User: The target is a glutaredoxin family protein: MHENLEFVNEEGEKNPCDIQVYALSTCGFCKRGLEFLRKNNLTFRYIYVDLQKPDSRMKIKRDLREKFEERLGFPFVVIDGGDKVLVGYVEEKWKEAFLDA

The starting minibinder is: QTLFDLYARGDYEEAYRAIDEMRPELEREFGPELAALGISFLREDVEIARIDPEALYERLQNPPPEAYGGNPELASIAGSWIFVANEILARQQ

Computed backbone of the complex, before any changes:
Amino acid sequence: MHENLEFVNEEGEKNPCDIQVYALSTCGFCKRGLEFLRKNNLTFRYIYVDLQKPDSRMKIKRDLREKFEERLGFPFVVIDGGDKVLVGYVEEKWKEAFLDA
Amino acid sequence: QTLFDLYARGDYEEAYRAIDEMRPELEREFGPELAALGISFLREDVEIARIDPEALYERLQNPPPEAYGGNPELASIAGSWIFVANEILARQQ
Repeated sequence: MHENLEFVNEEGEKNPCDIQVYALSTCGFCKRGLEFLRKNNLTFRYIYVDLQKPDSRMKIKRDLREKFEERLGFPFVVIDGGDKVLVGYVEEKWKEAFLDA
Repeated sequence: QTLFDLYARGDYEEAYRAIDEMRPELEREFGPELAALGISFLREDVEIARIDPEALYERLQNPPPEAYGGNPELASIAGSWIFVANEILARQQ
């Protein structure tokens, strides 16, 4: 999904699932979410939606709204191509999704 | 033009009007329930900015437990309302 956009890839020692993050560059909770992934040595990729061209921003928002059974919000995390979605950074939910086996 | 540009100029009454006028577009982006909450919180942001803009910045970065109805999920997506609101403002100019 959105493979033609410039995602930033971050490699960690763990890769338990595919983690794709849609973030806003000016958002403190997005920063916390990305730091959570880094701190826990997870492999992920992210894009700053607010830094994309207007057409790309609109397409991303439309696709996220339409493809998933979640409300739009950032950070928006797509796990394993959409098997699970996290909307917003709530530490306990992210621990459950990525750290609780 | 962004909401923060309005705050920097002291155009707080214009910010309130702009936020209220965004409802149809916010409903399209977020649905009616989340849009209504977003408008309520954006209006609260204007009041905070009127008194102390630095307090608004700090609240957006580290919201107190009672912020956003005491709901950490709502607090965590507050930047999304601001992002979309600023896109709406940009299209109206």

Where do they meet?

Expert: Every structure and outcome here comes from computation, not measurement. The binder's fifth helix lies across a largely nonpolar target patch that includes Leu24, Phe29, Phe74 and Val87 through Val90. Around it, the target's positively charged Arg32, Arg57, Lys61, Arg65 and Lys93 meet polar groups on the binder.

User: What is the expected outcome of leucine in place of the binder's Ser76?

Expert: Greatly diminished binding is predicted. Ser76, in helix 5, sits against the target's Phe29, Gly88 and Tyr89 and hydrogen-bonds to the Tyr89 backbone. Leucine cannot make that bond and may be too bulky, though the variant has no reliable bound structure to confirm this.

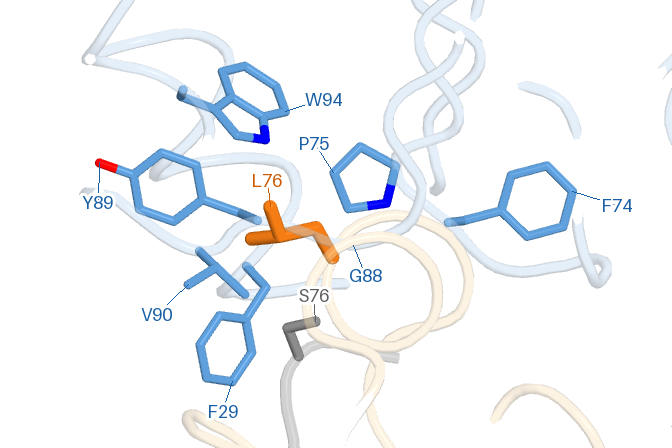
Leucine (orange) in place of Ser76 (gray), overlaid on the earlier pose, with target Phe29, Gly88 and Tyr89 (blue). Dashes in these pictures mark polar contacts in a single prediction; a bond that most other predictions lack is treated as absent in the text.

User: Which way does binding move with valine in place of Leu34, tyrosine in place of Leu60 and glutamine in place of Glu87?

Expert: Sharply downward, in the prediction. In the starting design, Leu34 touches target Arg71, Leu60 has no steady partner, and Glu87 forms salt bridges with target Arg57 and Lys61. The variant cannot be placed reliably; lost charge is one possible cause.

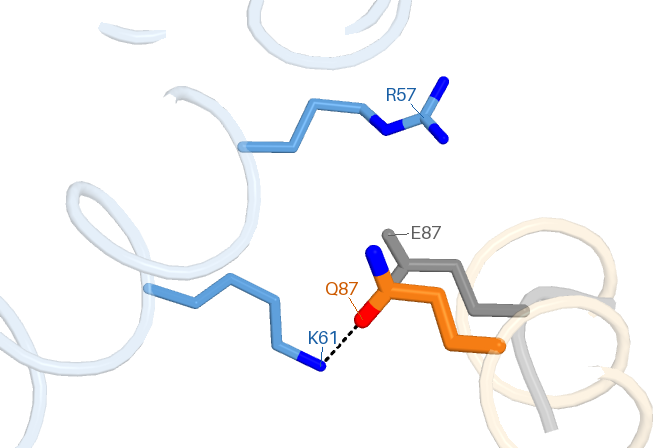
Glutamine in place of Glu87, with target Arg57 and Lys61.

User: True or false: binding stays about equal with proline in place of Glu73, leucine in place of Ala75 and asparagine in place of Ser76?

Expert: False; predicted binding is far worse. Glu73 pairs with target Lys93, and Ala75 grazes target Phe29. Proline removes the charge and could distort helix 5, while the two larger side chains may crowd the interface. Their effects cannot be separated.

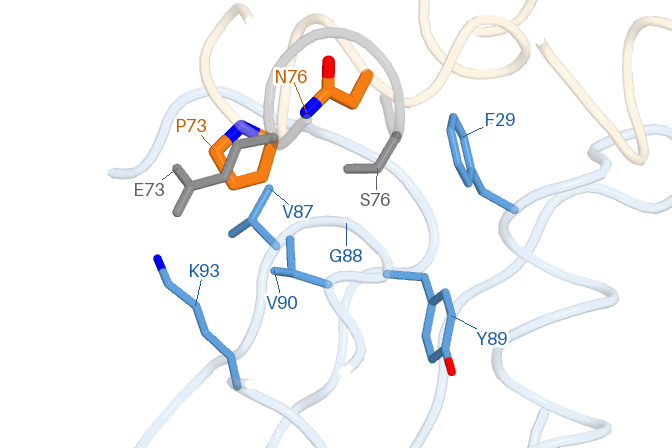
Asparagine in place of Ser76 and proline in place of Glu73, with target Phe29, Tyr89 and Lys93.

User: Predict the consequence of phenylalanine in place of Pro63, proline in place of Phe83 and arginine in place of Glu87.

Expert: Much weaker engagement is expected. Pro63, in a loop, rests on target Phe29, while Phe83 nestles among target Leu24, Val49, Asp50, Arg57 and Phe74. A mid-helix proline sacrifices that ring, and arginine brings positive charge toward a positive patch. Any of the three could contribute.

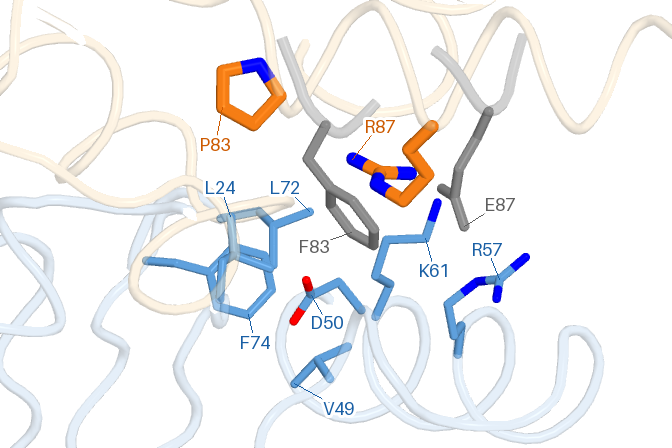
Proline in place of Phe83 and arginine in place of Glu87, overlaid on the earlier pose, with target Arg57, Lys61 and Phe74.

User: What is expected from glutamine in place of Glu87 alone?

Expert: Greatly diminished predicted binding, with no dependable docking. Glutamine is nearly the same size as glutamate but neutral, which suggests that the salt bridges to target Arg57 and Lys61 matter. This substitution could suffice to explain the earlier variant containing it.

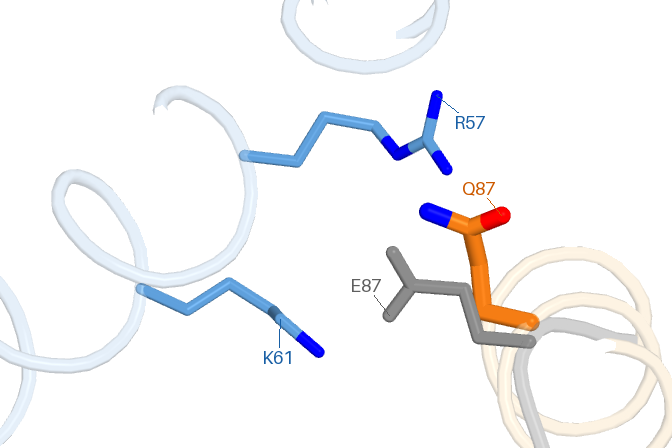
Glutamine in place of Glu87, overlaid on the earlier pose, with target Arg57 and Lys61.

User: Where does binding go with alanine in place of Leu34, isoleucine in place of Leu60 and histidine in place of Asn62?

Expert: Steeply downward, as modelled. Asn62, in a loop, hydrogen-bonds to target Arg32. Histidine may not reproduce that bond, and alanine may fall short of target Arg71, but the variant's placement is too uncertain to tell.

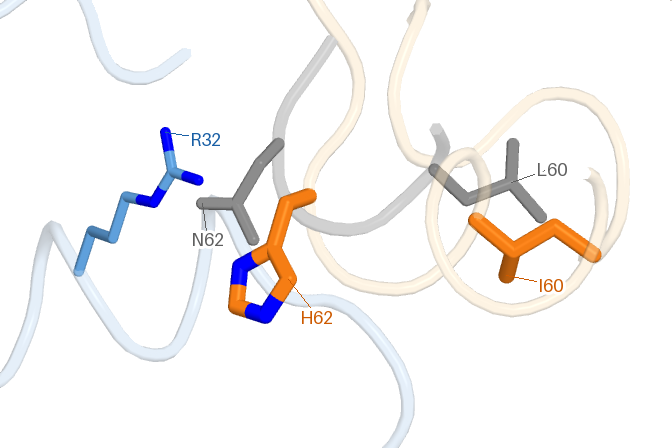
Histidine in place of Asn62 and isoleucine in place of Leu60, overlaid on the earlier pose, with target Arg32.

User: True or false: alanine in place of Arg28, glutamine in place of Glu29 and leucine in place of Glu87 leave binding about the same?

Expert: False; computed binding is far worse. In helix 2, Arg28 only brushes target Arg65, but Glu29 forms salt bridges with target Lys61 and Arg65. Neutralizing both Glu29 and Glu87 probably removes much of the attraction to this basic region.

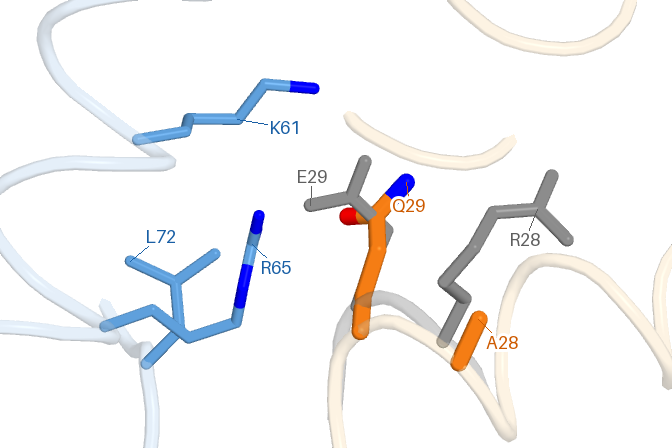
Glutamine in place of Glu29 and alanine in place of Arg28, overlaid on the earlier pose, with target Lys61 and Arg65.

User: Predict how glutamine in place of Ser76 affects engagement.

Expert: Much weaker engagement is predicted, without a trustworthy bound arrangement. Glutamine can form hydrogen bonds, yet fares poorly, as leucine does. Serine's small size probably lets the helix approach target Gly88 and Tyr89 closely.

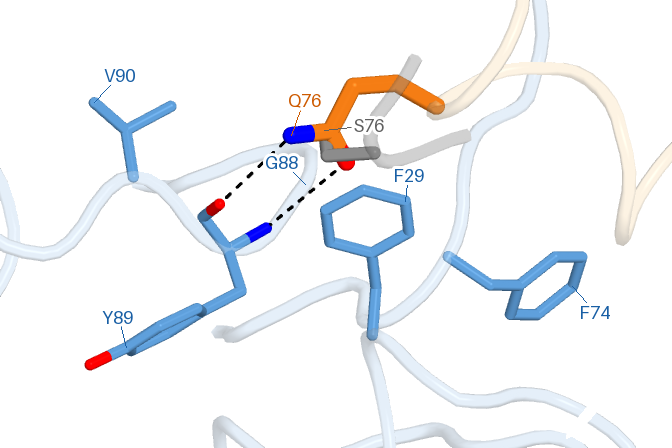
Glutamine in place of Ser76, with target Phe29, Gly88 and Tyr89.

User: What is the expected outcome of lysine in place of Gln61?

Expert: Greatly diminished binding, by the prediction. Gln61, in helix 4, hydrogen-bonds through its own backbone to target Arg32. Lysine retains that backbone, so repulsion from the arginine is a plausible explanation, although the new contacts are unresolved.

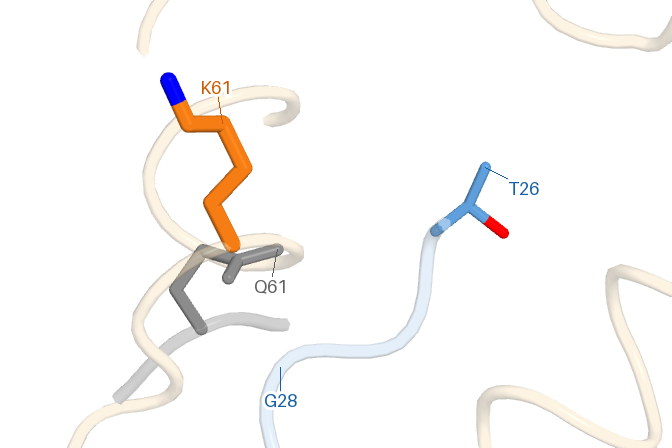
Lysine in place of Gln61, with target Thr26 and Gly28.

User: Which direction does binding take with glutamine in place of Asn62, valine in place of Ser76 and leucine in place of Phe83?

Expert: Predicted binding falls a long way. Valine lacks the hydroxyl that reaches target Tyr89, leucine offers less surface to target Leu24 and Phe74, and glutamine may misalign the bond to target Arg32. No single cause is isolated.

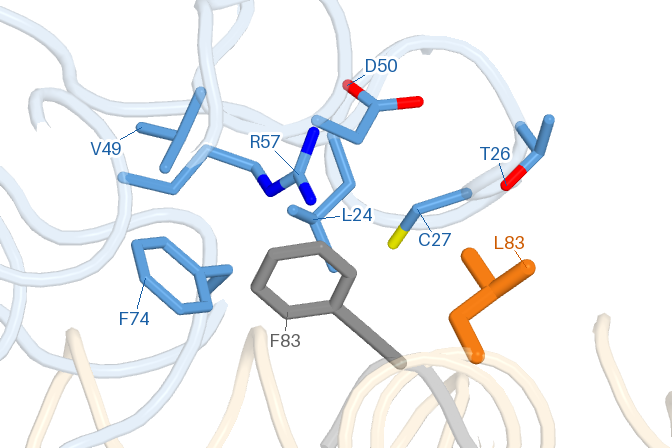
Leucine in place of Phe83, overlaid on the earlier pose, with target Leu24, Val49 and Phe74.

User: True or false: serine in place of Glu29, lysine in place of Leu60 and glutamate in place of Ile77 roughly match the best design so far?

Expert: False; modelled binding is far worse. Ile77, in helix 5, lies against target Gly73 and Val87, where burying a charge would likely be costly. Serine also gives up Glu29's salt bridges, so the blame may be shared.

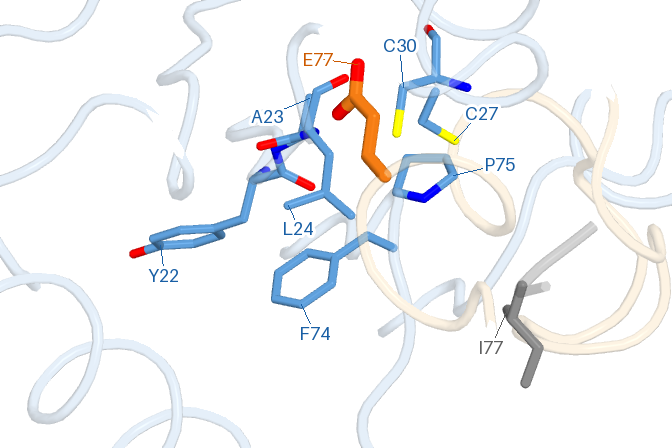
Glutamate in place of Ile77, overlaid on the earlier pose, with target Leu24, Phe74 and Pro75.

User: Predict engagement with glutamate in place of Leu34, isoleucine in place of Gly79 and glutamine in place of Ser80.

Expert: It is expected to be much weaker. Gly79 skims target Leu24, while Ser80 touches target Gly73 and hydrogen-bonds to the Phe74 backbone. Larger residues may push helix 5 away, and glutamate could disturb Leu34's packing site on target Arg71.

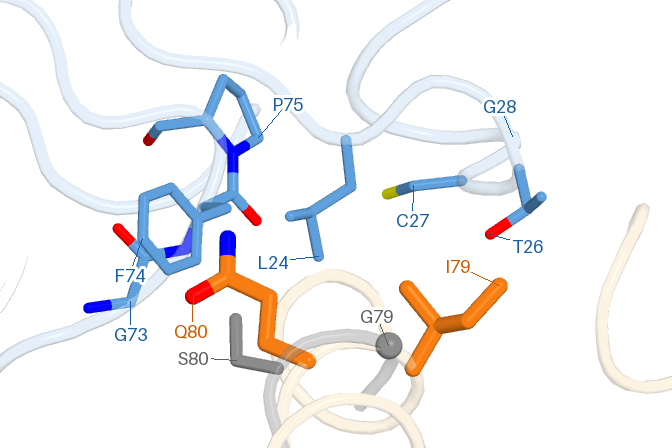
Glutamine in place of Ser80 and isoleucine in place of Gly79, overlaid on the earlier pose, with target Leu24, Gly73 and Phe74.

User: What should follow from threonine in place of Pro72, methionine in place of Ser76 and lysine in place of Phe83?

Expert: Greatly diminished computed binding. Pro72 has only a glancing contact with target Val90. Losing Ser76's hydrogen bond and putting a positive charge near target Arg57 seem likelier causes, though neither is tested alone here.

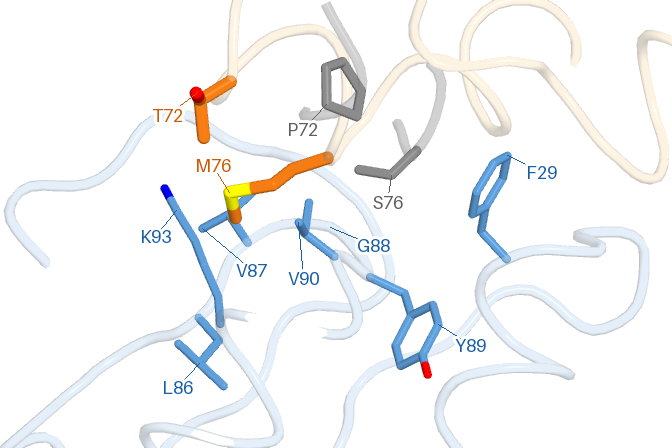
Methionine in place of Ser76 and threonine in place of Pro72, overlaid on the earlier pose, with target Phe29, Tyr89 and Val90.

User: Which way does binding move with leucine in place of Gln61 and isoleucine in place of both Glu73 and Phe83?

Expert: Far downward, in the prediction. Isoleucine cannot keep Glu73's salt bridge to target Lys93, and may fill Phe83's pocket poorly. With no credible bound structure, the contacts cannot settle the cause.

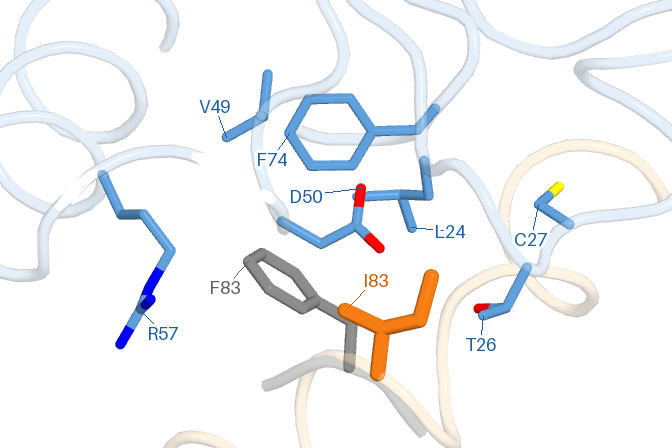
Isoleucine in place of Phe83, overlaid on the earlier pose, with target Leu24, Val49 and Phe74.

User: True or false: binding holds level with aspartate in place of Glu29, methionine in place of Phe30 and leucine in place of Glu87?

Expert: False; predicted binding is far worse. Phe30 leans on target Leu72, and aspartate shortens Glu29's reach toward target Lys61 and Arg65. Losing Glu87's charge is the leading suspect, given the result with glutamine alone.

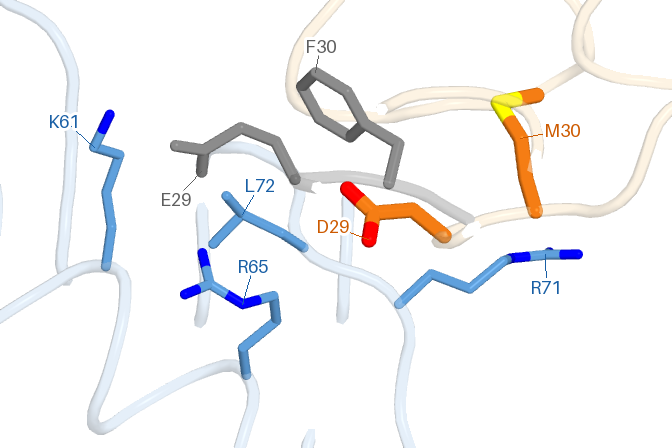
Aspartate in place of Glu29 and methionine in place of Phe30, overlaid on the earlier pose, with target Lys61, Arg65 and Leu72.

User: Predict the consequence of phenylalanine in place of Asn62.

Expert: Weaker engagement is expected, so the starting sequence remains the best design so far. The ring lies against target Gly28 and Arg32, replacing a hydrogen bond to that arginine. Binder Gln61 also switches its backbone bond from Arg32 to the Gly28 backbone. The new contacts apparently do not repay those losses.

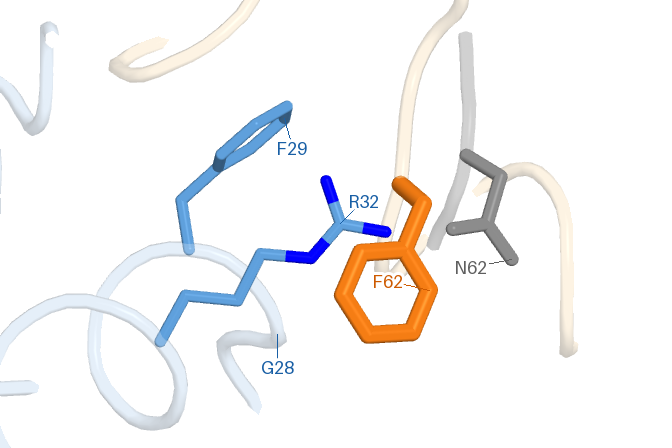
Phenylalanine in place of Asn62, with target Gly28, Phe29 and Arg32.

User: What is expected from glutamate in place of Gln61, valine in place of Glu73 and tryptophan in place of Phe83?

Expert: Improved binding is predicted, and all three carry forward into the best design so far. Glu61 keeps the backbone bond to target Arg32 and adds a salt bridge, although binder Asn62 loses its bond there. Val73 touches target Val90 and Lys93 without the former salt bridge. Tryptophan keeps most of Phe83's neighbors, trading target Val49 for Lys61. Charge pairing and a broader ring may both help, but neither can be credited separately.

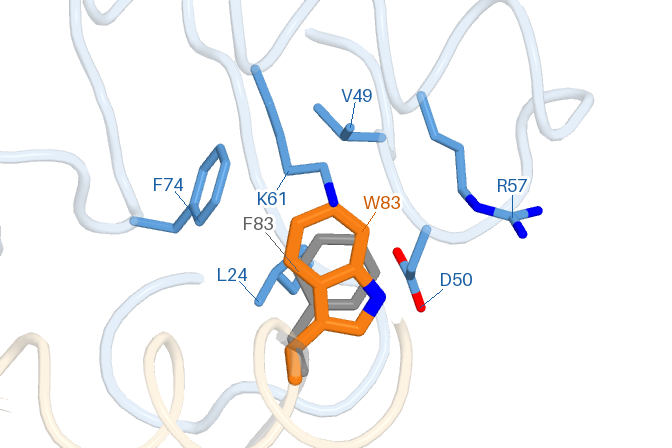
Tryptophan in place of Phe83, with target Leu24, Arg57, Lys61 and Phe74.

User: From that design, which way does binding move with methionine in place of Phe30?

Expert: Strongly upward, as modelled, and the substitution is kept. Methionine touches target Leu72 as phenylalanine does, while neighboring binder Glu29 gains contact with target Met58. A flexible chain may let helix 2 settle better, though these modest changes hardly explain so large a gain. The earlier variant containing Met30 probably suffers from its other substitutions, but its background also differs.

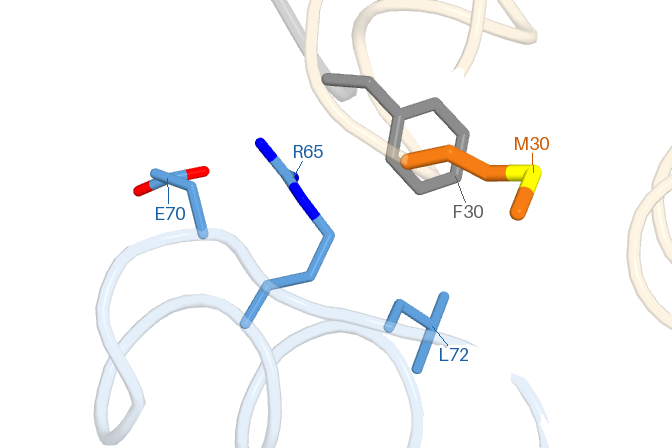
Methionine in place of Phe30, with target Arg65, Glu70 and Leu72.

User: Which design is best overall?

Expert: The one carrying Met30, Glu61, Val73 and Trp83, with a confidently modelled interface and far better predicted binding than the start: QTLFDLYARGDYEEAYRAIDEMRPELEREMGPELAALGISFLREDVEIARIDPEALYERLENPPPEAYGGNPVLASIAGSWIWVANEILARQQ

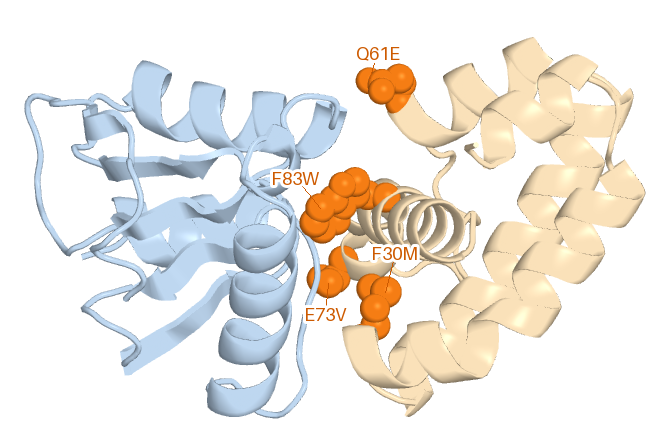
The final complex, with the target pale blue, the binder pale orange and the changed side chains as orange spheres.

User: What does this target want from a binder?

Expert: The predictions favor a close-fitting helix 5, with small hydroxyl side chains at Ser76 and Ser80 bonding to the target backbone at Tyr89 and Phe74. They also favor acidic residues facing basic ones: Glu87 toward target Arg57 and Lys61, Glu29 toward target Lys61, and Glu61 toward target Arg32.

For packing, they favor flexible Met30 against target Leu72, a large aromatic at binder position 83, and nonpolar Ile77 beside target Val87. Single substitutions support Ser76, Glu87 and Met30 most directly; the other preferences rest mainly on contacts and combined changes.

On the binder, the predictions argue against enlarging Ser76, neutralizing Glu87, or placing lysine at 61 or phenylalanine at 62. Less certainly, they disfavor new prolines in helix 5 and extra bulk at 79 and 80.